# Antibody replacements against the UPF0235 protein EV652_10123

The target is the UPF0235 protein EV652_10123 from Actinomycetota, possibly a single domain of it. The site spans several strands, their adjoining loops and parts of nearby helices. The binder is an antibody Fv, with VH and VL each numbered sequentially.

Target sequence: MRILLRVKPGASRTAVGGRYDGPSGPALVVSVAARAVEGQATKAVLEEVAAAFGVRRSAVTLVRGATSRDKLVAVEGEENVLRPRLEHLLG

Starting design: VH: QVQLVQSGAEVKETGESLNISCKVSGNSITKYQISWVRQMPGNGLEWMGRIYAGDSEINYRPSFQGHVTISADKSTSTAYLQWRSLKASDTAMYYCAREGKGEGYLDYLVGTLDIWGQGTMVTVSS VL: EIVMTQSPLTLPVTPGAPASISCRSSQSLLPDDKDDDLDWYLQKPGQSPQLLIYLASNRFSGVPDRFSGSGSGTDFTLKISRVEAEDVGVYYCMQFDNYNDFGQGTRLEIK

Structure prediction before any mutation:
């Protein structure tokens, strides 16, 4: 399942949750500390997405947007399990 | 069908100002991220910058920042590329293009330029 | 900014023959995660660019199935199984990060 992320500054810890209705459709918000906006933030973002979906880190891969605020990721697993989790995280 | 319709060709002199336009038809420009791409005569494509009219977020390639201004008017669904003072090196074809729409019902094509305007030729003589 | 290098720069092809165009990015942005961050565009003579392939291997709507894309990370390939006269033009690869970085172009010509 491919998921659009919007990375925002805002928290001292990386947090997953919320909805951003942008030009590419609904995106799952990932809040990061302001100092973590470079490529280091991307690794932390993928780890927190894996935790939020209850999957191993290896099940979450970056498709596009390594240093962009707009990231496309793939989450491996049964879509009928992952989609309700996504809807819950979007709010 | 969404279309990007650009303003007509321009013939200008060095030092003049210019504003070229890209009208989004078939939907509101607030739905889309619009990029500008330059193609100098005989050369390849150069992405210049983009605007998301929904929140007025603008991003420039650093080499173009300060040289052009990208803007949008929500009421006319039109994006603009503007020069305060043209140089001969601004002679080029300029395209607008929409980002981020994929196949089906999912809009998850980040950065992909799927619909292009017809281009605006700008000729700047010394 | 990412430097995208295409090969070859000019590709003369006999009609009906296959063609292959390579694109390499200057760096992998996440070495442990190979991404599919590459689009292919065609600019036919006198026309605007048009999208052919997105995210390495996905054909855009209306693109003939003789076009296929492959690769990941830093090395990508566009293949045309049987070149037709209408395929003449300049092919550009593009990788997105904060900017849209285009390759220099490959001119496909019928010989």
């Amino acid at each position: 399942m491919r998921i659009l992320l919007r990375v925002k500054p805002g928290a001292s810890r990386t947090a997953v949750g919320g909805r951003y209705d942008g030009p590419s459709g609904p995106a799952l918000v990932v809040s990061v500390a302001a100092r973590a906006v470079e490529g280091q933030a991307t690794k932390a973002v993928l780890e927190e997405v894996a935790a939020a979906f209850g999957v191993r880190r290896s099940a979450v891969t970056l498709v596009r947007g390594a240093t962009s605020r707009d990231k496309l990721v793939a989450v491996e697993g049964e879509e009928n399990v992952l989609r309700p989790r996504l809807e819950h995280l979007l709010g | 069908q969404v279309q990007l319709v650009q303003s007509g060709a321009e013939v200008k002199e060095t030092g003049e100002s210019l504003n070229i336009s890209c009208k989004v038809s078939g939907n509101s420009i607030t739905k889309y991220q619009i990029s500008w791409v330059r193609q100098m005569p005989g050369n390849g494509l150069e992405w210049m910058g983009r605007i998301y009219a929904g929140d007025s977020e603008i991003n420039y390639r650093p080499s173009f920042q300060g040289h052009v201004t990208i803007s949008a008017d929500k009421s006319t669904s039109t994006a603009y590329l503007q020069w305060r003072s043209l140089k001969a090196s601004d002679t080029a074809m300029y395209y607008c293009a929409r980002e981020g729409k994929g196949e089906g019902y999912l809009d998850y094509l980040v950065g992909t330029l799927d619909i292009w305007g017809q281009g605006t030729m700008v000729t700047v003589s010394s | 900014e990412i430097v995208m290098t295409q090969s070859p720069l000019t590709l003369p092809v006999t009609p009906g023959a296959p063609a292959s165009i390579s694109c390499r990015s200057s760096q992998s942005l996440l070495p442990d995660d190979k991404d599919d961050d590459l689009d292919w565009y065609l600019q036919k003579p006198g026309q605007s660019p048009q999208l052919l392939i997105y995210l390495a291997s996905n054909r855009f709507s209306g693109v003939p199935d003789r076009f296929s894309g492959s690769g990941s990370g830093t090395d990508f390939t566009l293949k045309i199984s049987r070149v037709e006269a209408e395929d003449v033009g300049v092919y550009y690869c593009m990788q997105f990060d904060n900017y849209n970085d285009f390759g220099q172009g490959t001119r496909l010509e019928i010989k």

Every structure and binding outcome here is computed, not measured. Each trial modifies the best design so far, called the reference, and is compared with it.

## Trial 1: VH Lys31Ile and VL Asp33Tyr

Q: For binding, is VH Lys31Ile with VL Asp33Tyr an upgrade or a downgrade?

A: Neither; the prediction is a sideways move. VH residue 31 only grazes target Pro23 either way. VL residue 33 trades a salt bridge with target Arg57 for packing against target Leu62 and Ala66. VL Asp32 takes over the bridge, which may offset the loss. The starting design remains the reference.

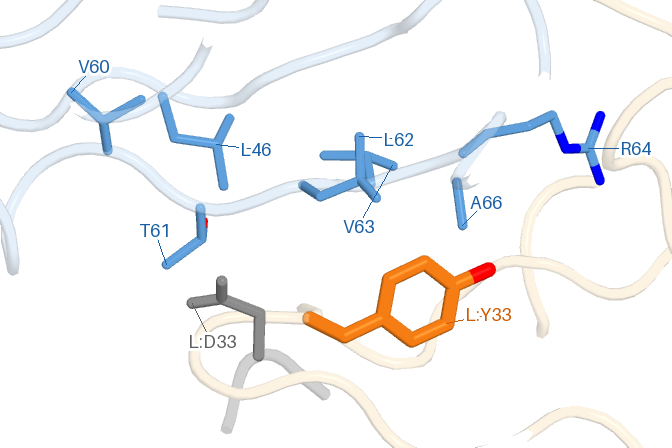
VL Asp33Tyr, old side chain gray and new orange, with target residues including Leu62 and Ala66 in blue. Here and below, any dashes link polar atoms that lie close in one sampled model; the description keeps to bonds found in a majority of the models.

## Trial 2: VH Val110Leu and VL Asp36Leu

Q: If I introduce VH Val110Leu and VL Asp36Leu, what happens to binding?

A: Predicted binding increases. VH Leu110 keeps valine's backbone hydrogen bond to target Arg64 and adds packing against target Leu4, Arg64, Asp70, Lys71 and Leu72. VL residue 36 loses its backbone hydrogen bond with target Val63. The longer VH side chain plausibly fills the site better, though neither replacement is tested alone. Both carry forward.

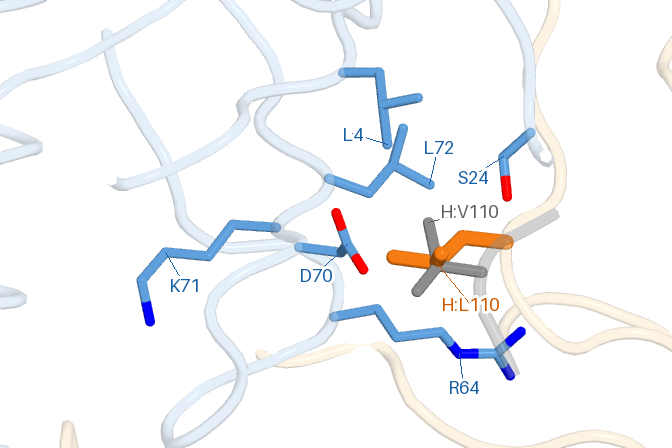
VH Val110Leu with target Leu4, Arg64, Asp70, Lys71 and Leu72.

## Trial 3: VH Glu103Asp and VH Leu110Phe

Q: Should I worry about binding with VH Glu103Asp and Leu110Phe?

A: Yes, binding is predicted to worsen sharply. VH Glu103 has no stable target contact, whereas VH Leu110 nestles against target Leu4 and Leu72. The variant cannot be placed reliably on the target. A rigid ring may be too bulky for leucine's space, but the other replacement could contribute. Neither is kept.

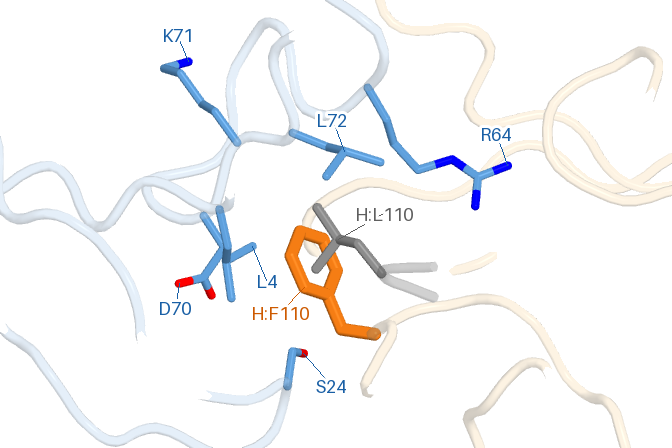
VH Leu110Phe overlaid on the reference pose, with target Leu4, Arg64 and Leu72.

## Trial 4: VH Leu106Ile and VL Leu55Asp

Q: Is VH Leu106Ile with VL Leu55Asp an upgrade or a downgrade?

A: A large predicted downgrade. VH Leu106 only brushes target Arg83, while VL Leu55 rests against target Arg64 and Leu72. No dependable pose emerges for the variant. Putting a charge beside a hydrophobic target leucine seems the likelier cause, although the pair is not separated. The reference stands.

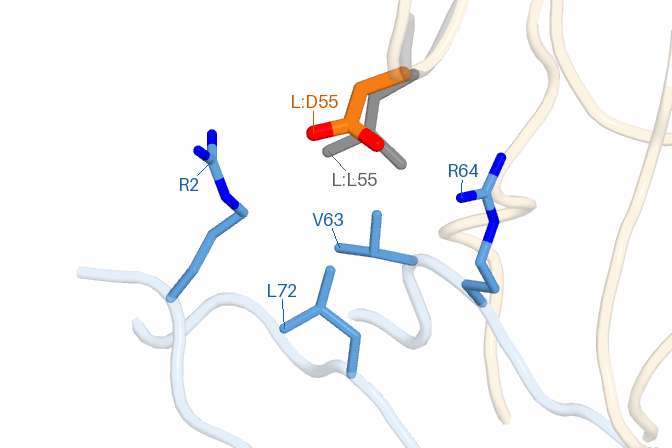
VL Leu55Asp overlaid on the reference pose, with target Arg64 and Leu72.

## Trial 5: VH Asp55Asn

Q: What happens to binding if I introduce VH Asp55Asn?

A: Predicted binding falls steeply. VH Asp55 makes only glancing contact with target Tyr20, and the variant's placement is uncertain. Asparagine keeps the size and removes the charge, but the contacts do not explain so large an effect. Aspartate stays.

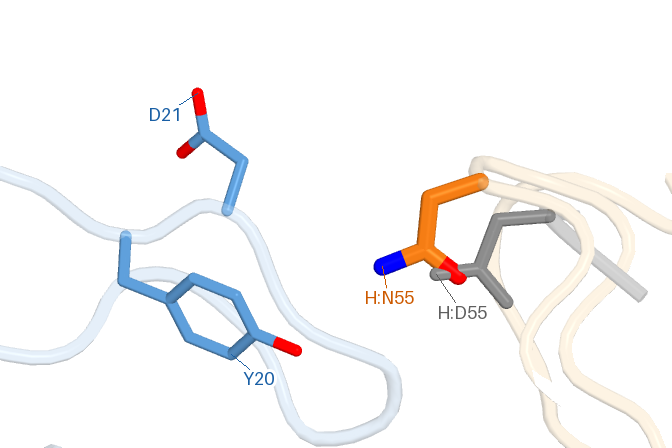
VH Asp55Asn with target Tyr20 and Asp21.

## Trial 6: VH Leu106Phe

Q: Is VH Leu106Phe any cause for concern?

A: No, it seems to leave predicted binding alone. The ring lies against target Arg83, which leucine scarcely reaches, while VL Leu29 loses its packing with target Thr67. These small changes may cancel. The reference is unchanged.

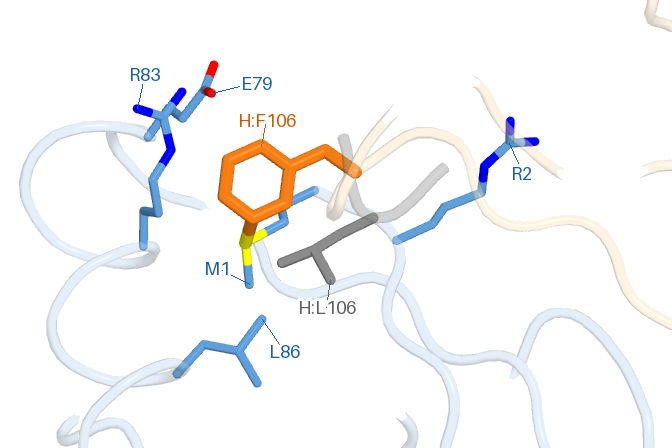
VH Leu106Phe, the old binder overlaid on the new pose, with target Met1, Arg83 and Leu86.

## Trial 7: VH Asp107Trp and VH Tyr108Phe

Q: Do VH Asp107Trp and Tyr108Phe make an upgrade or a downgrade?

A: A predicted downgrade. VH Asp107 forms a salt bridge with target Arg2, whereas the uncharged tryptophan merely skims target Arg2 and Ser24. VH Tyr108 packs against target Leu4 and Ser24, whereas phenylalanine only grazes target Arg2 and Leu72. Lost charge pairing, looser packing or both could be responsible. Neither replacement is kept.

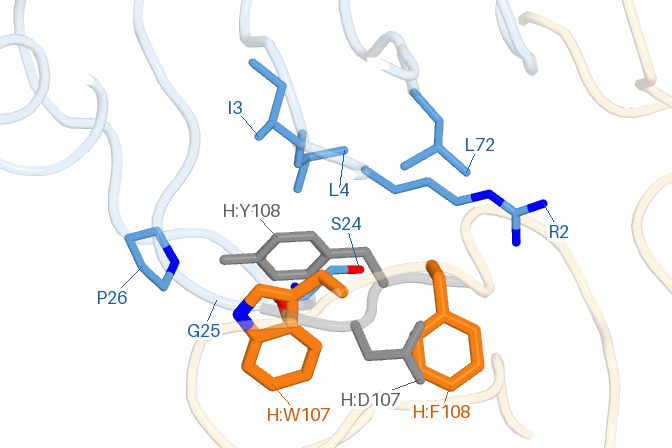
VH Asp107Trp and Tyr108Phe with target Arg2, Leu4, Ser24 and Leu72.

## Trial 8: VL Leu55Tyr

Q: Suppose I introduce VL Leu55Tyr. How does binding respond?

A: Predicted binding decreases greatly. Leucine sits against target Arg64 and Leu72; with tyrosine, no trustworthy complex is found. Together with the aspartate in trial 4, this suggests a spot suited to a medium-sized hydrophobic side chain. Leucine stays.

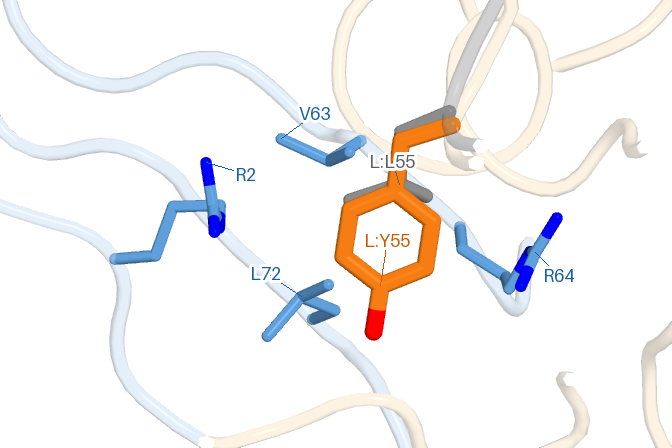
VL Leu55Tyr overlaid on the reference pose, with target Arg64 and Leu72.

## Trial 9: VL Leu30Arg

Q: Should I be worried about VL Leu30Arg?

A: No, binding is predicted to stay about the same. Leucine contacts target Thr42, Lys43 and Leu62, while arginine finds no lasting partner. The salt bridge from VL Asp33 to target Arg57 also disappears, along with some packing elsewhere. The contacts do not explain why these losses cost so little. The reference stands.

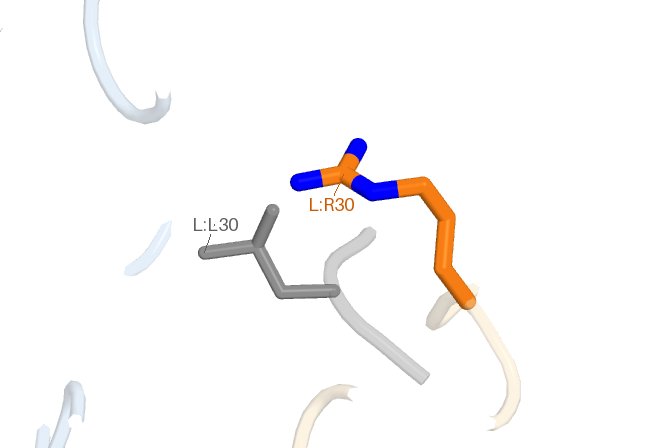
VL Leu30Arg, the old binder overlaid on the new pose, with no target residue near enough to draw.

## Trial 10: VL Asp37Tyr

Q: For binding, is VL Asp37Tyr an upgrade or a downgrade?

A: A large downgrade is predicted. VL Asp37 lies against target Arg64 and forms a salt bridge with it, while the variant has no reliable placement. Tyrosine removes the negative charge and adds bulk, probably disrupting the cluster of binder residues around that arginine. Aspartate is retained.

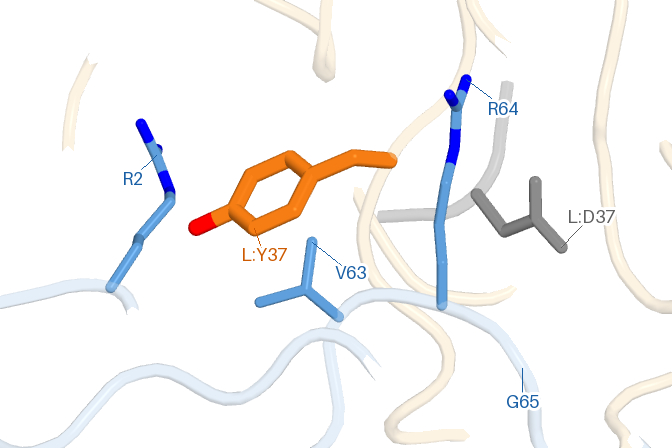
VL Asp37Tyr with target Val63, Arg64 and Gly65.

## Trial 11: VL Asp35Glu

Q: If I introduce VL Asp35Glu, what happens to binding?

A: Predicted binding increases. Aspartate hardly reaches target Leu62 and Val63, whereas glutamate packs against that leucine, presumably because its extra methylene adds reach at the same charge. VL Asp33 gains a hydrogen bond to the backbone of target Leu62, VL Asn98 gains one to target Thr67, and VH Leu106 settles against target Arg83. This variant becomes the reference.

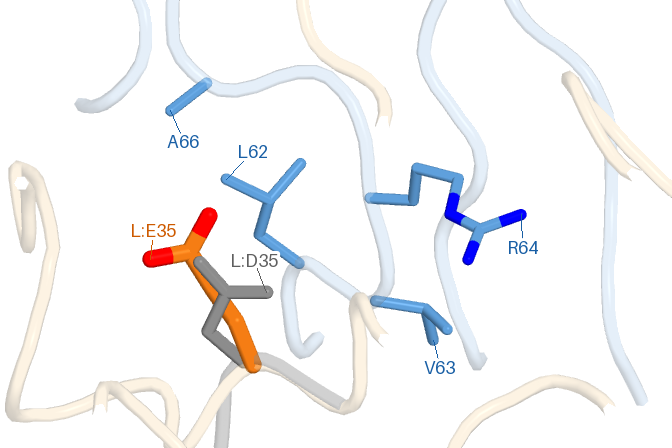
VL Asp35Glu with target Leu62 and Val63.

## Trial 12: VH Leu106Tyr

Q: Need I worry about binding with VH Leu106Tyr?

A: No, predicted binding is about level. Leucine contacts target Met1 and Arg83, and tyrosine keeps only the latter. Meanwhile, VH Tyr108 replaces VH Leu110 against target Leu72. As with phenylalanine, a ring seems tolerated here without benefit. The reference is unchanged.

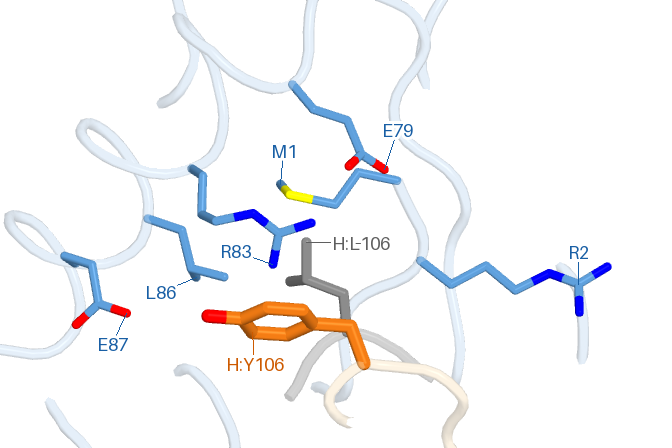
VH Leu106Tyr with target Met1, Arg83 and Leu86.

## Trial 13: VL Tyr54Val

Q: Is VL Tyr54Val an upgrade or a downgrade?

A: Neither, according to the prediction. This framework tyrosine only brushes target Arg2, so little seems lost when the smaller valine makes no consistent contact. A few packing contacts vanish elsewhere, and VL Asp33 gains one with target Thr61. The replacement is not carried forward.

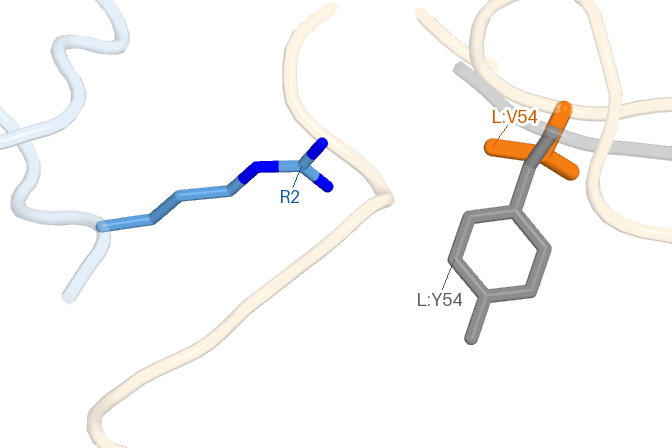
VL Tyr54Val with target Arg2.

## Trial 14: VH Gly104Ile

Q: What happens to binding if I introduce VH Gly104Ile?

A: Binding is predicted to increase. This CDR-H3 glycine has no stable contact, whereas isoleucine meets Leu86 on a target helix, a natural hydrophobic pairing. Nearby, VH Gly102 gains a backbone hydrogen bond with target Ser24, VH Lys101 packs against target Gly25, and VH Tyr105 against target Met1. Some contacts go, including the hydrogen bond from VH Asp55 to target Tyr20. The benefit may reflect both the new side chain and a better-seated loop. This variant becomes the reference.

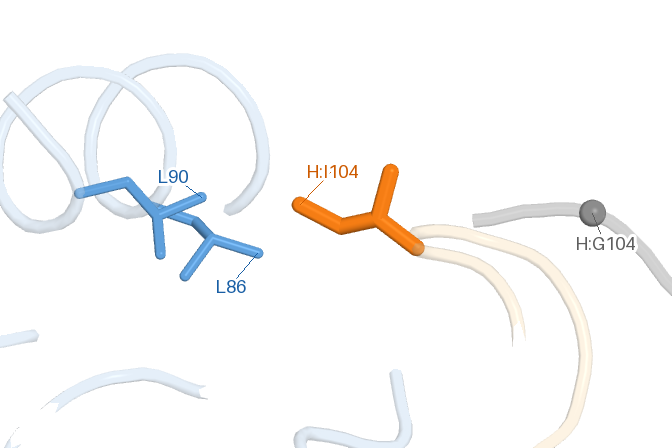
VH Gly104Ile, the old binder overlaid on the new pose, with target Leu86 and Leu90.

## Trial 15: VH Gln33Arg and VH Leu106Tyr

Q: Should VH Gln33Arg with Leu106Tyr concern me?

A: No, the pair seems to leave predicted binding alone. VH Arg33 keeps glutamine's packing with target Pro23, adding a hydrogen bond to target Ser24 and a salt bridge with target Asp70. It also approaches target Arg6, where repulsion may cancel those gains. VH residue 106 has no persistent contact either way. Neither replacement is kept.

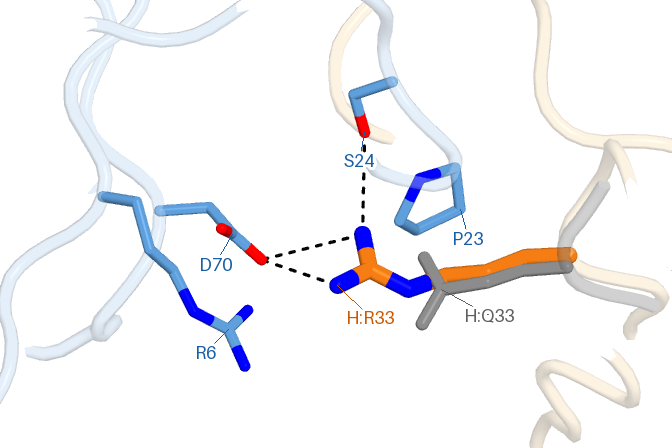
VH Gln33Arg with target Arg6, Pro23, Ser24 and Asp70.

## The final design

The best design comes from trial 14 and carries VH Gly104Ile, VH Val110Leu, VL Asp35Glu and VL Asp36Leu. It is predicted to bind far better than the starting design, and its interface is modelled with confidence.

Final sequence: VH: QVQLVQSGAEVKETGESLNISCKVSGNSITKYQISWVRQMPGNGLEWMGRIYAGDSEINYRPSFQGHVTISADKSTSTAYLQWRSLKASDTAMYYCAREGKGEIYLDYLLGTLDIWGQGTMVTVSS VL: EIVMTQSPLTLPVTPGAPASISCRSSQSLLPDDKELDLDWYLQKPGQSPQLLIYLASNRFSGVPDRFSGSGSGTDFTLKISRVEAEDVGVYYCMQFDNYNDFGQGTRLEIK

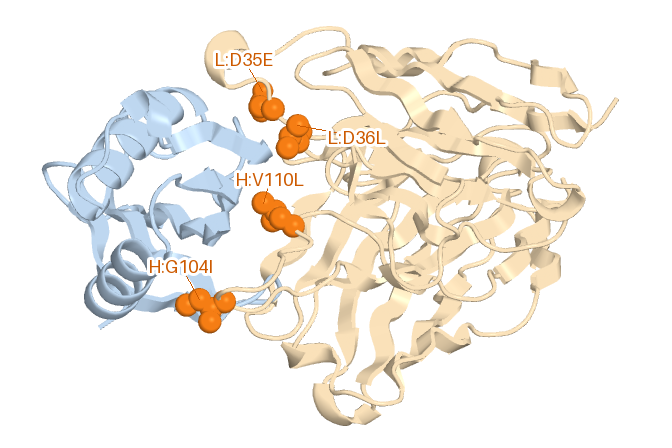
The final complex, target pale blue and binder pale orange, with side chains that differ from the start as orange spheres.

## What this target wants from a binder

The predictions favor acidic side chains facing the target's arginines. Target Arg64 is central, forming salt bridges with VL Asp37 and VL Asp39 and hydrogen bonds with VH Thr112 and the VH Leu110 backbone. VH Asp107 pairs with target Arg2.

They also favor medium-sized aliphatic residues: leucine at VH 110 and VL 55 against the target's strands, and isoleucine at VH 104 against its helix. Glutamate is preferred to aspartate at VL 35, and aspartate to asparagine at VH 55, the latter for unclear reasons.

The predictions argue against tyrosine at VL 37 or VL 55. Phenylalanine at VH 110, aspartate at VL 55, and VH Asp107Trp with Tyr108Phe also look unfavorable, though only in paired replacements. VH 106 accepts aromatic rings, and VL 30 and VL 54 tolerate lost contacts, all without predicted gain.